Scientist: The target is the small soluble extracytoplasmic protein from Paracoccaceae: MAVLRRLAPIAFAIATTAAASAAFAQEGADGVQIELNRADQRDDACQLVFVARNDGAAGLDQLALEMVLFDRDGGVAKLTLLDFQALPAGRTRVRSFDMQGLDCASLGRVLVNATATCEPQDAPGCTDMTLESRLDEIEVLQ

The starting antibody Fv, numbered sequentially along its heavy (H:) and light (L:) chains, is: VH: EVQLQQSGAELVKPGASVKISCKASGYRFLFYDINWVKQSRGKSLEWIGYIDPFSGKTNYNQRFKGKATLTVDKSSSTAYIQLNSLTSEDSAVYYCARPQNIIGIALAYWGQGTSVTVSS VL: DIVMTQTTSSLSASLGDRVTISCRASQDIRKYLNWYQQKPDGTVKLLLYYASNLQSGVPSRFSGSGSGTDYSLTISNLEPEDIATYYCQQTDKYPWTFGGGTKLEIK

Folding the sequences together gives this model.
Amino acid sequence: MAVLRRLAPIAFAIATTAAASAAFAQEGADGVQIELNRADQRDDACQLVFVARNDGAAGLDQLALEMVLFDRDGGVAKLTLLDFQALPAGRTRVRSFDMQGLDCASLGRVLVNATATCEPQDAPGCTDMTLESRLDEIEVLQ
Amino acid sequence: EVQLQQSGAELVKPGASVKISCKASGYRFLFYDINWVKQSRGKSLEWIGYIDPFSGKTNYNQRFKGKATLTVDKSSSTAYIQLNSLTSEDSAVYYCARPQNIIGIALAYWGQGTSVTVSS
Amino acid sequence: DIVMTQTTSSLSASLGDRVTISCRASQDIRKYLNWYQQKPDGTVKLLLYYASNLQSGVPSRFSGSGSGTDYSLTISNLEPEDIATYYCQQTDKYPWTFGGGTKLEIK
């Protein structure tokens, strides 16, 4: 019993962990972050809601992504181009897209197949772009 | 620039069929649905349905099931509507239209329209 | 089917006027309401989408508002090229449906 109390200096190891946590805080600081936030069924359409944040110093005047949507069996269900429009520097935008003829429950994965448009091309967000999903049931791939 | 070029006017007899083309250019054809809209003379617009050119999946207004058949030819970036068993009530201008992939599903680009006249 | 009603079928106004065109849905359409302009030659253009969003290339004198069942299109500072018929359309539920149109004339 008394021997376990001597291990209380583990707080020093926690301080080392805090230094590692500070290193994690520097990840993804300068680019565009896009999160698939919701998938809402609307009649015959699946509405995909994305949250886009431009952490870069330069705004995007235009961003459009070519997307491939896969069903849960891995088949290609739909091709679409998502127009995120302008993404001002340091700002967050919510962009919603209605995927006609798509059942949200059948959607398994969303692939960013290509950047269709990104203006101006030299903006950091055009090459430093991370996409992820908040949804357990729908994976986002790059 | 996005363009939808439709085939020319049709004069047909009752009971016949007609097929109208809509040639798309200036965008990725497989990435947008093609919608069809009817306008009878001096009347409002009626939505007929859409086709997904990638999958061939269609959705029809129930009023046009059996009347209209939507198809595509991927290789020529062309959408078609076939109208069967024509009557005078089918006399109208028929438009193809492409939506924008943004909230609202609005028909952002329209063909010039194709007049169909059914007369004996 | 959702019925879209434009109670005014024809409207006359003077150049420079502010004109409002109304559209009512038979049920809540959650702002899934688009506006189109059809010129006398049959040419159709999208003006506004999702009730109030201005389509690219459309003059800022066009604006839209509304929610639920009641929507409107406003044209400020009416110009000669605005002679047209204006249609609302809902895209909340299939089948998509249009209003009956409002023909705008310059007196």

Colleague: All structures and binding effects here are predictions from computer-modelled interfaces, not measurements.

Scientist: The first trial changes H:tyrosine 32 to histidine, in CDR-H1. What happens?

Colleague: The tyrosine rests against target Leu81. The mutant ranks better and becomes the running best. Histidine keeps that contact, and L:Tyr49 gains a hydrogen bond to target Gln85. The smaller ring may let the antibody settle differently.

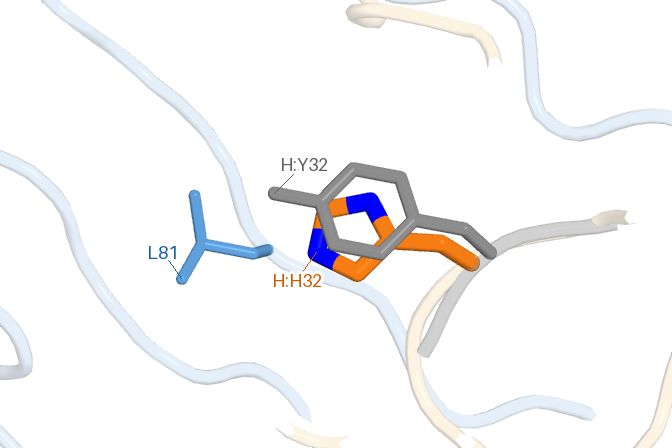
H:tyrosine 32 to histidine beside target Leu81, with the old side chain gray, the new one orange and the target blue. The close-ups each come from a single predicted structure, whose polar contacts are dashed; some don't hold up in repeat predictions, and the text doesn't count them.

Scientist: What about L:threonine 91 to aspartate, in CDR-L3?

Colleague: The threonine's backbone hydrogen-bonds to target Arg42. The ranking is about the same, so threonine stays. Aspartate keeps the bond, which needs no particular side chain, but forms no salt bridge. Target Gln100 gains a bond to H:Asp33 and loses contact with L:Trp96, perhaps an even trade.

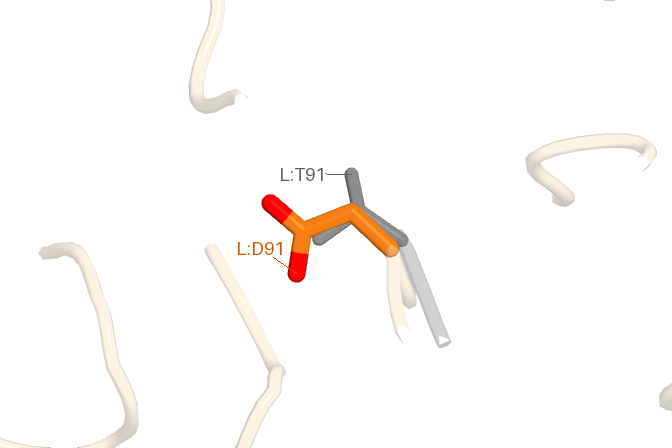
The site of L:threonine 91 to aspartate.

Scientist: Suppose we combine H:aspartate 52 to glutamate with L:aspartate 92 to glycine?

Colleague: Both aspartates form salt bridges, the first from CDR-H2 to target Lys78 and the second from CDR-L3 to target Arg42. This is a large predicted loss, and neither mutation is kept. The antibody cannot be placed reliably, so its new contacts are unknown. Lengthening one acid and removing the other may disrupt both bridges, but their effects cannot be separated.

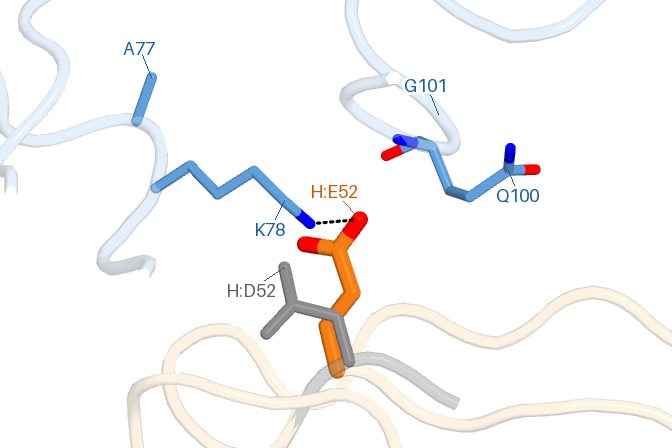
H:aspartate 52 to glutamate, with target Ala77, Lys78, Gln100 and Gly101.

Scientist: How does H:asparagine 101 to lysine fare, in CDR-H3?

Colleague: The asparagine touches target Phe97 and hydrogen-bonds to the backbone of target Asp98. The result is level with the running best, which stands. Lysine lies along target Thr80, Leu82, Phe97 and Met99, but its charge approaches target Lys78, and H:Ile103 stops packing against target Ser96. Those costs may cancel the wider contact.

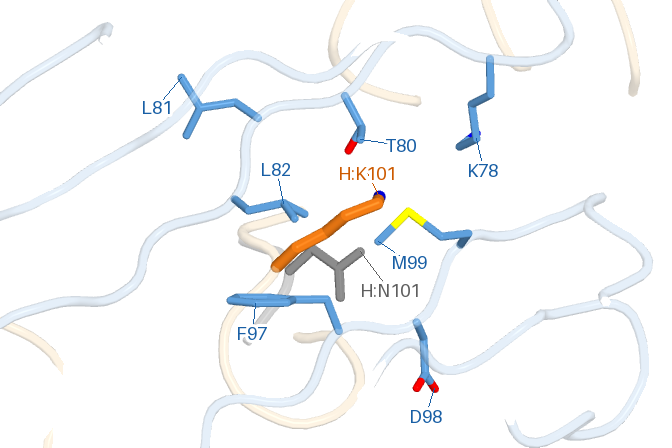
H:asparagine 101 to lysine among target Lys78, Thr80, Leu82, Phe97 and Met99.

Scientist: And H:tyrosine 50 to asparagine together with H:asparagine 101 to phenylalanine?

Colleague: The CDR-H2 tyrosine lies against target Gln100 and hydrogen-bonds to target Asp44 and the backbone of target Gly101. H:Asn101 still meets target Phe97 and Asp98. The pair ranks far worse and is dropped. Phenylalanine touches target Thr80, Asp98 and Met99, but H:Asn50 makes no lasting contact. H:Lys57, H:Asn59 and L:Tyr94 also lose contacts, suggesting that this whole patch loosens, though the trial cannot apportion blame.

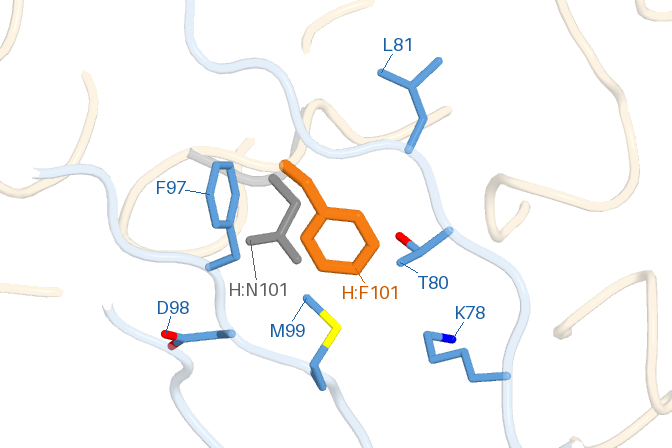
H:asparagine 101 to phenylalanine near target Thr80, Phe97, Asp98 and Met99.

Scientist: What does L:tyrosine 94 to arginine do?

Colleague: This CDR-L3 tyrosine sits against target Asp43 and Asp44, hydrogen-bonding to the first through its backbone and also to target Asp44 and Gln100. The ranking hardly moves, and tyrosine is retained. Arginine forms salt bridges with both aspartates but gives up the bond to target Gln100. New charge pairs may only repay what is lost.

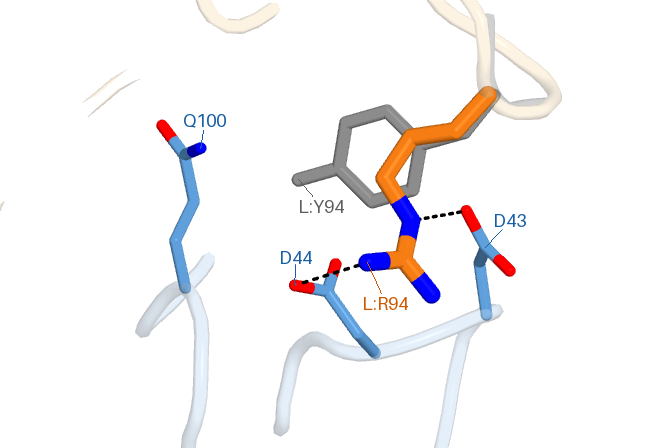
L:tyrosine 94 to arginine, with target Asp43, Asp44 and Gln100.

Scientist: Next come H:proline 99 to threonine and H:isoleucine 103 to glutamate, both in CDR-H3. What follows?

Colleague: The proline has no consistent target contact, while the isoleucine lies against target Ser96 and pairs with its backbone. Together the mutations give a predicted gain, and both join the running best. Threonine grazes target Gln100. Glutamate contacts target Arg95 and Ser96 and bonds to the serine's backbone. Elsewhere, H:Asp33 gains a bond to target Gln100 and H:Asn101 reaches target Leu82, although L:Tyr94 loses its bond to target Asp44. An acid near arginine may help, as may freeing the loop from proline, but neither is tested alone.

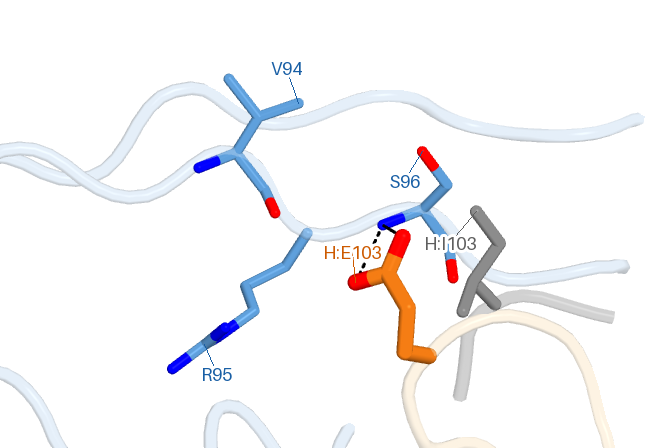
H:isoleucine 103 to glutamate beside target Val94, Arg95 and Ser96.

Scientist: How about H:arginine 28 to lysine, in CDR-H1?

Colleague: The arginine forms a salt bridge with target Glu66. There is no clear predicted gain or loss, so it stays. Lysine preserves the bridge and leans against the glutamate, suggesting that either positive side chain serves.

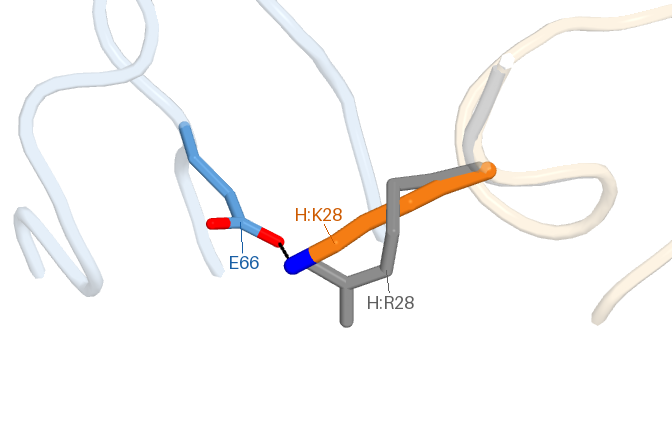
H:arginine 28 to lysine next to target Glu66.

Scientist: What happens with H:asparagine 101 to valine?

Colleague: The asparagine now hydrogen-bonds to target Thr80, touches target Leu82, Phe97 and Met99, and pairs backbones with target Asp83. Valine ranks about equally and is not adopted. It retains the backbone bond and the contacts with target Leu82 and Phe97, so the asparagine's amide seems dispensable on this largely hydrophobic patch.

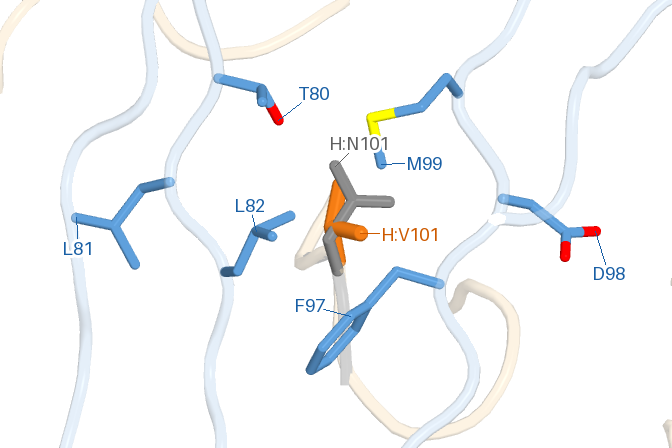
H:asparagine 101 to valine, with target Thr80, Leu82, Phe97 and Met99.

Scientist: And H:aspartate 33 to tyrosine, in CDR-H1?

Colleague: The aspartate makes a salt bridge with target Lys78 and a hydrogen bond to target Gln100. The predicted loss is large, and aspartate remains. Tyrosine touches and hydrogen-bonds to both residues, but it has no charge, and H:Asp52 loses its own bridge to target Lys78. That lysine probably needs its acidic partners, and a bulky neutral ring is a poor substitute.

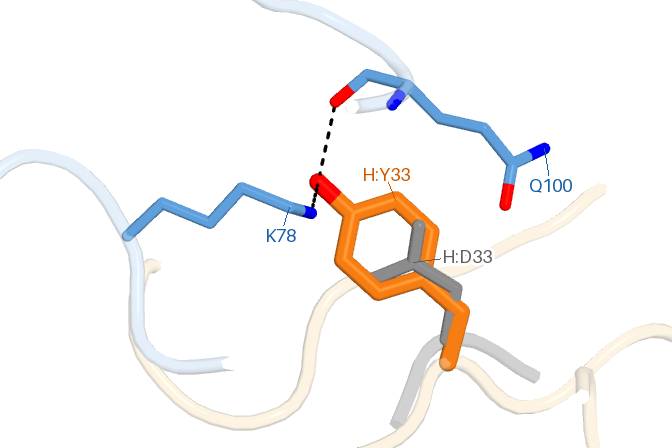
H:aspartate 33 to tyrosine beside target Lys78 and Gln100.

Scientist: What comes of H:threonine 99 to serine with L:tyrosine 32 to leucine?

Colleague: The threonine only brushes target Gln100, while the CDR-L1 tyrosine rests on target Arg42 and hydrogen-bonds to target Gln47. The pair roughly ties with the running best, so neither is kept. Serine behaves like threonine, and leucine has no stable contact. H:Asn101 gains bonds to the target backbone, while H:Asp33 and H:Gln100 lose hydrogen bonds. The rearrangement may balance out.

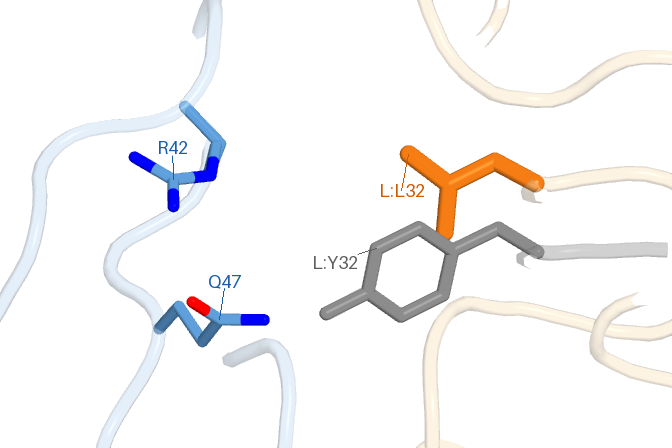
L:tyrosine 32 to leucine, with target Arg42 and Gln47.

Scientist: What about H:tyrosine 50 to asparagine on its own?

Colleague: The tyrosine still spans target Asp44, Gln100 and Gly101. This ranks worse and is discarded. Asparagine again holds none of them, and neighbouring H:Lys57 and H:Asn59 lose contacts too. L:Arg30 and L:Tyr32 pick up target Asp98, apparently without compensating. The tyrosine's reach probably holds this patch together. The earlier pair falls further, but from a different running best, so the phenylalanine's share is uncertain.

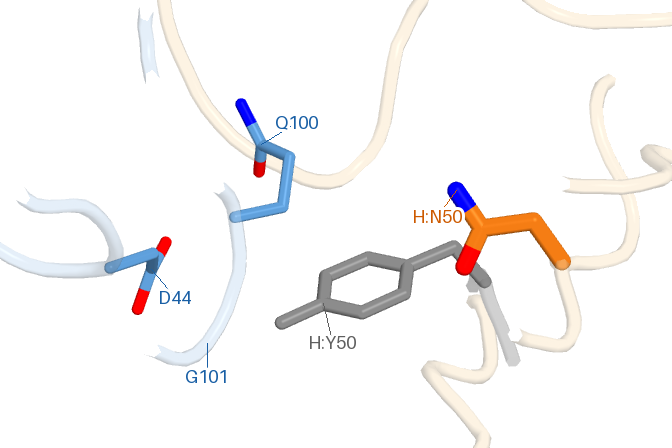
H:tyrosine 50 to asparagine near target Asp44, Gln100 and Gly101.

Scientist: How does L:tyrosine 32 to glutamate compare?

Colleague: The tyrosine's partners are again target Arg42 and Gln47. The ranking is essentially unchanged, and the running best stands. Glutamate forms a salt bridge with the arginine and keeps the bond to the glutamine. However, it sits near negatively charged target Asp98, and L:Thr91 loses its backbone bond to target Arg42, which may offset the bridge.

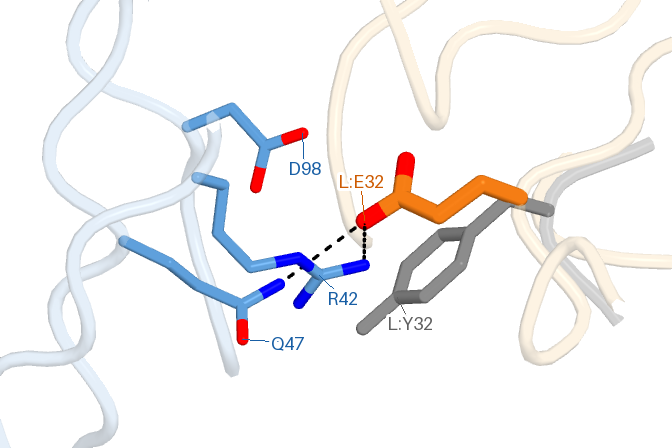
L:tyrosine 32 to glutamate among target Arg42, Gln47 and Asp98.

Scientist: And H:asparagine 35 to histidine with L:tyrosine 32 to lysine?

Colleague: The CDR-H1 asparagine just reaches target Gln100, and the tyrosine meets target Arg42 and Gln47. The result is a predicted loss, so both mutations are left out. Histidine hydrogen-bonds to target Gln100, while H:Asp33 loses that bond. Lysine bridges to target Asp98 but lies near target Arg42. Repulsion from the arginine or crowding by histidine could be responsible, and the trial does not distinguish them.

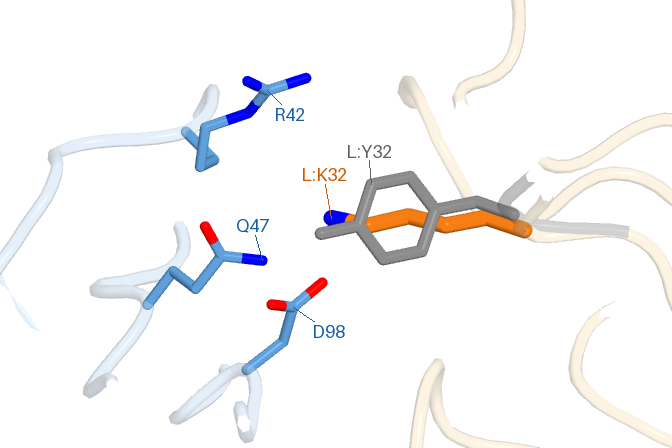
L:tyrosine 32 to lysine among target Arg42, Gln47 and Asp98.

Scientist: Which design is best overall?

Colleague: It carries H:tyrosine 32 to histidine, H:proline 99 to threonine and H:isoleucine 103 to glutamate. It ranks far better than the start, and its interface is confidently predicted. Its sequence is: VH: EVQLQQSGAELVKPGASVKISCKASGYRFLFHDINWVKQSRGKSLEWIGYIDPFSGKTNYNQRFKGKATLTVDKSSSTAYIQLNSLTSEDSAVYYCARTQNIEGIALAYWGQGTSVTVSS VL: DIVMTQTTSSLSASLGDRVTISCRASQDIRKYLNWYQQKPDGTVKLLLYYASNLQSGVPSRFSGSGSGTDYSLTISNLEPEDIATYYCQQTDKYPWTFGGGTKLEIK

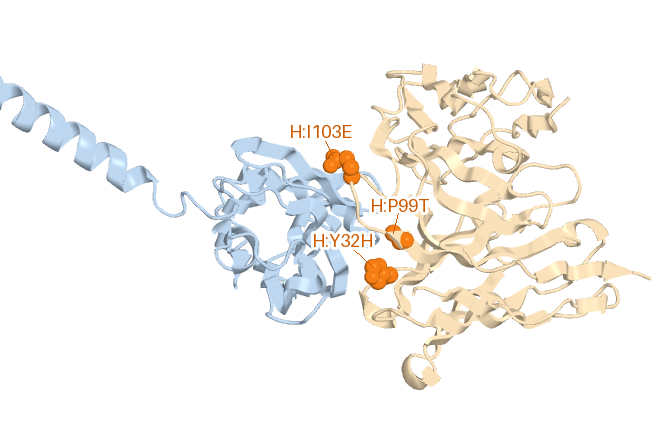
The final complex, with the target pale blue, the binder pale orange and the mutated side chains as orange spheres.

Scientist: So what does this target want from a binder?

Colleague: The predictions favor aspartates at H:33 and H:52 around target Lys78, and a tyrosine at H:50 spanning target Asp44, Gln100 and Gly101. They also favor keeping L:Asp92 against target Arg42, although it and H:Asp52 are only changed together. H:Phe31 and H:Phe54 cover the strand around target Leu79, with no alternatives tested. Histidine is preferred to tyrosine at H:32, and the combination of H:Thr99 and H:Glu103 suits the loop running beside target Arg95 and Ser96.

Other positions are more tolerant. H:28 takes arginine or lysine, H:101 takes asparagine, lysine or valine, and L:94 takes tyrosine or arginine. New salt bridges from L:32 or L:94 bring no predicted gain. The changes to avoid are those that strip target Lys78 of its acidic partners or shorten H:50 until it no longer reaches the target.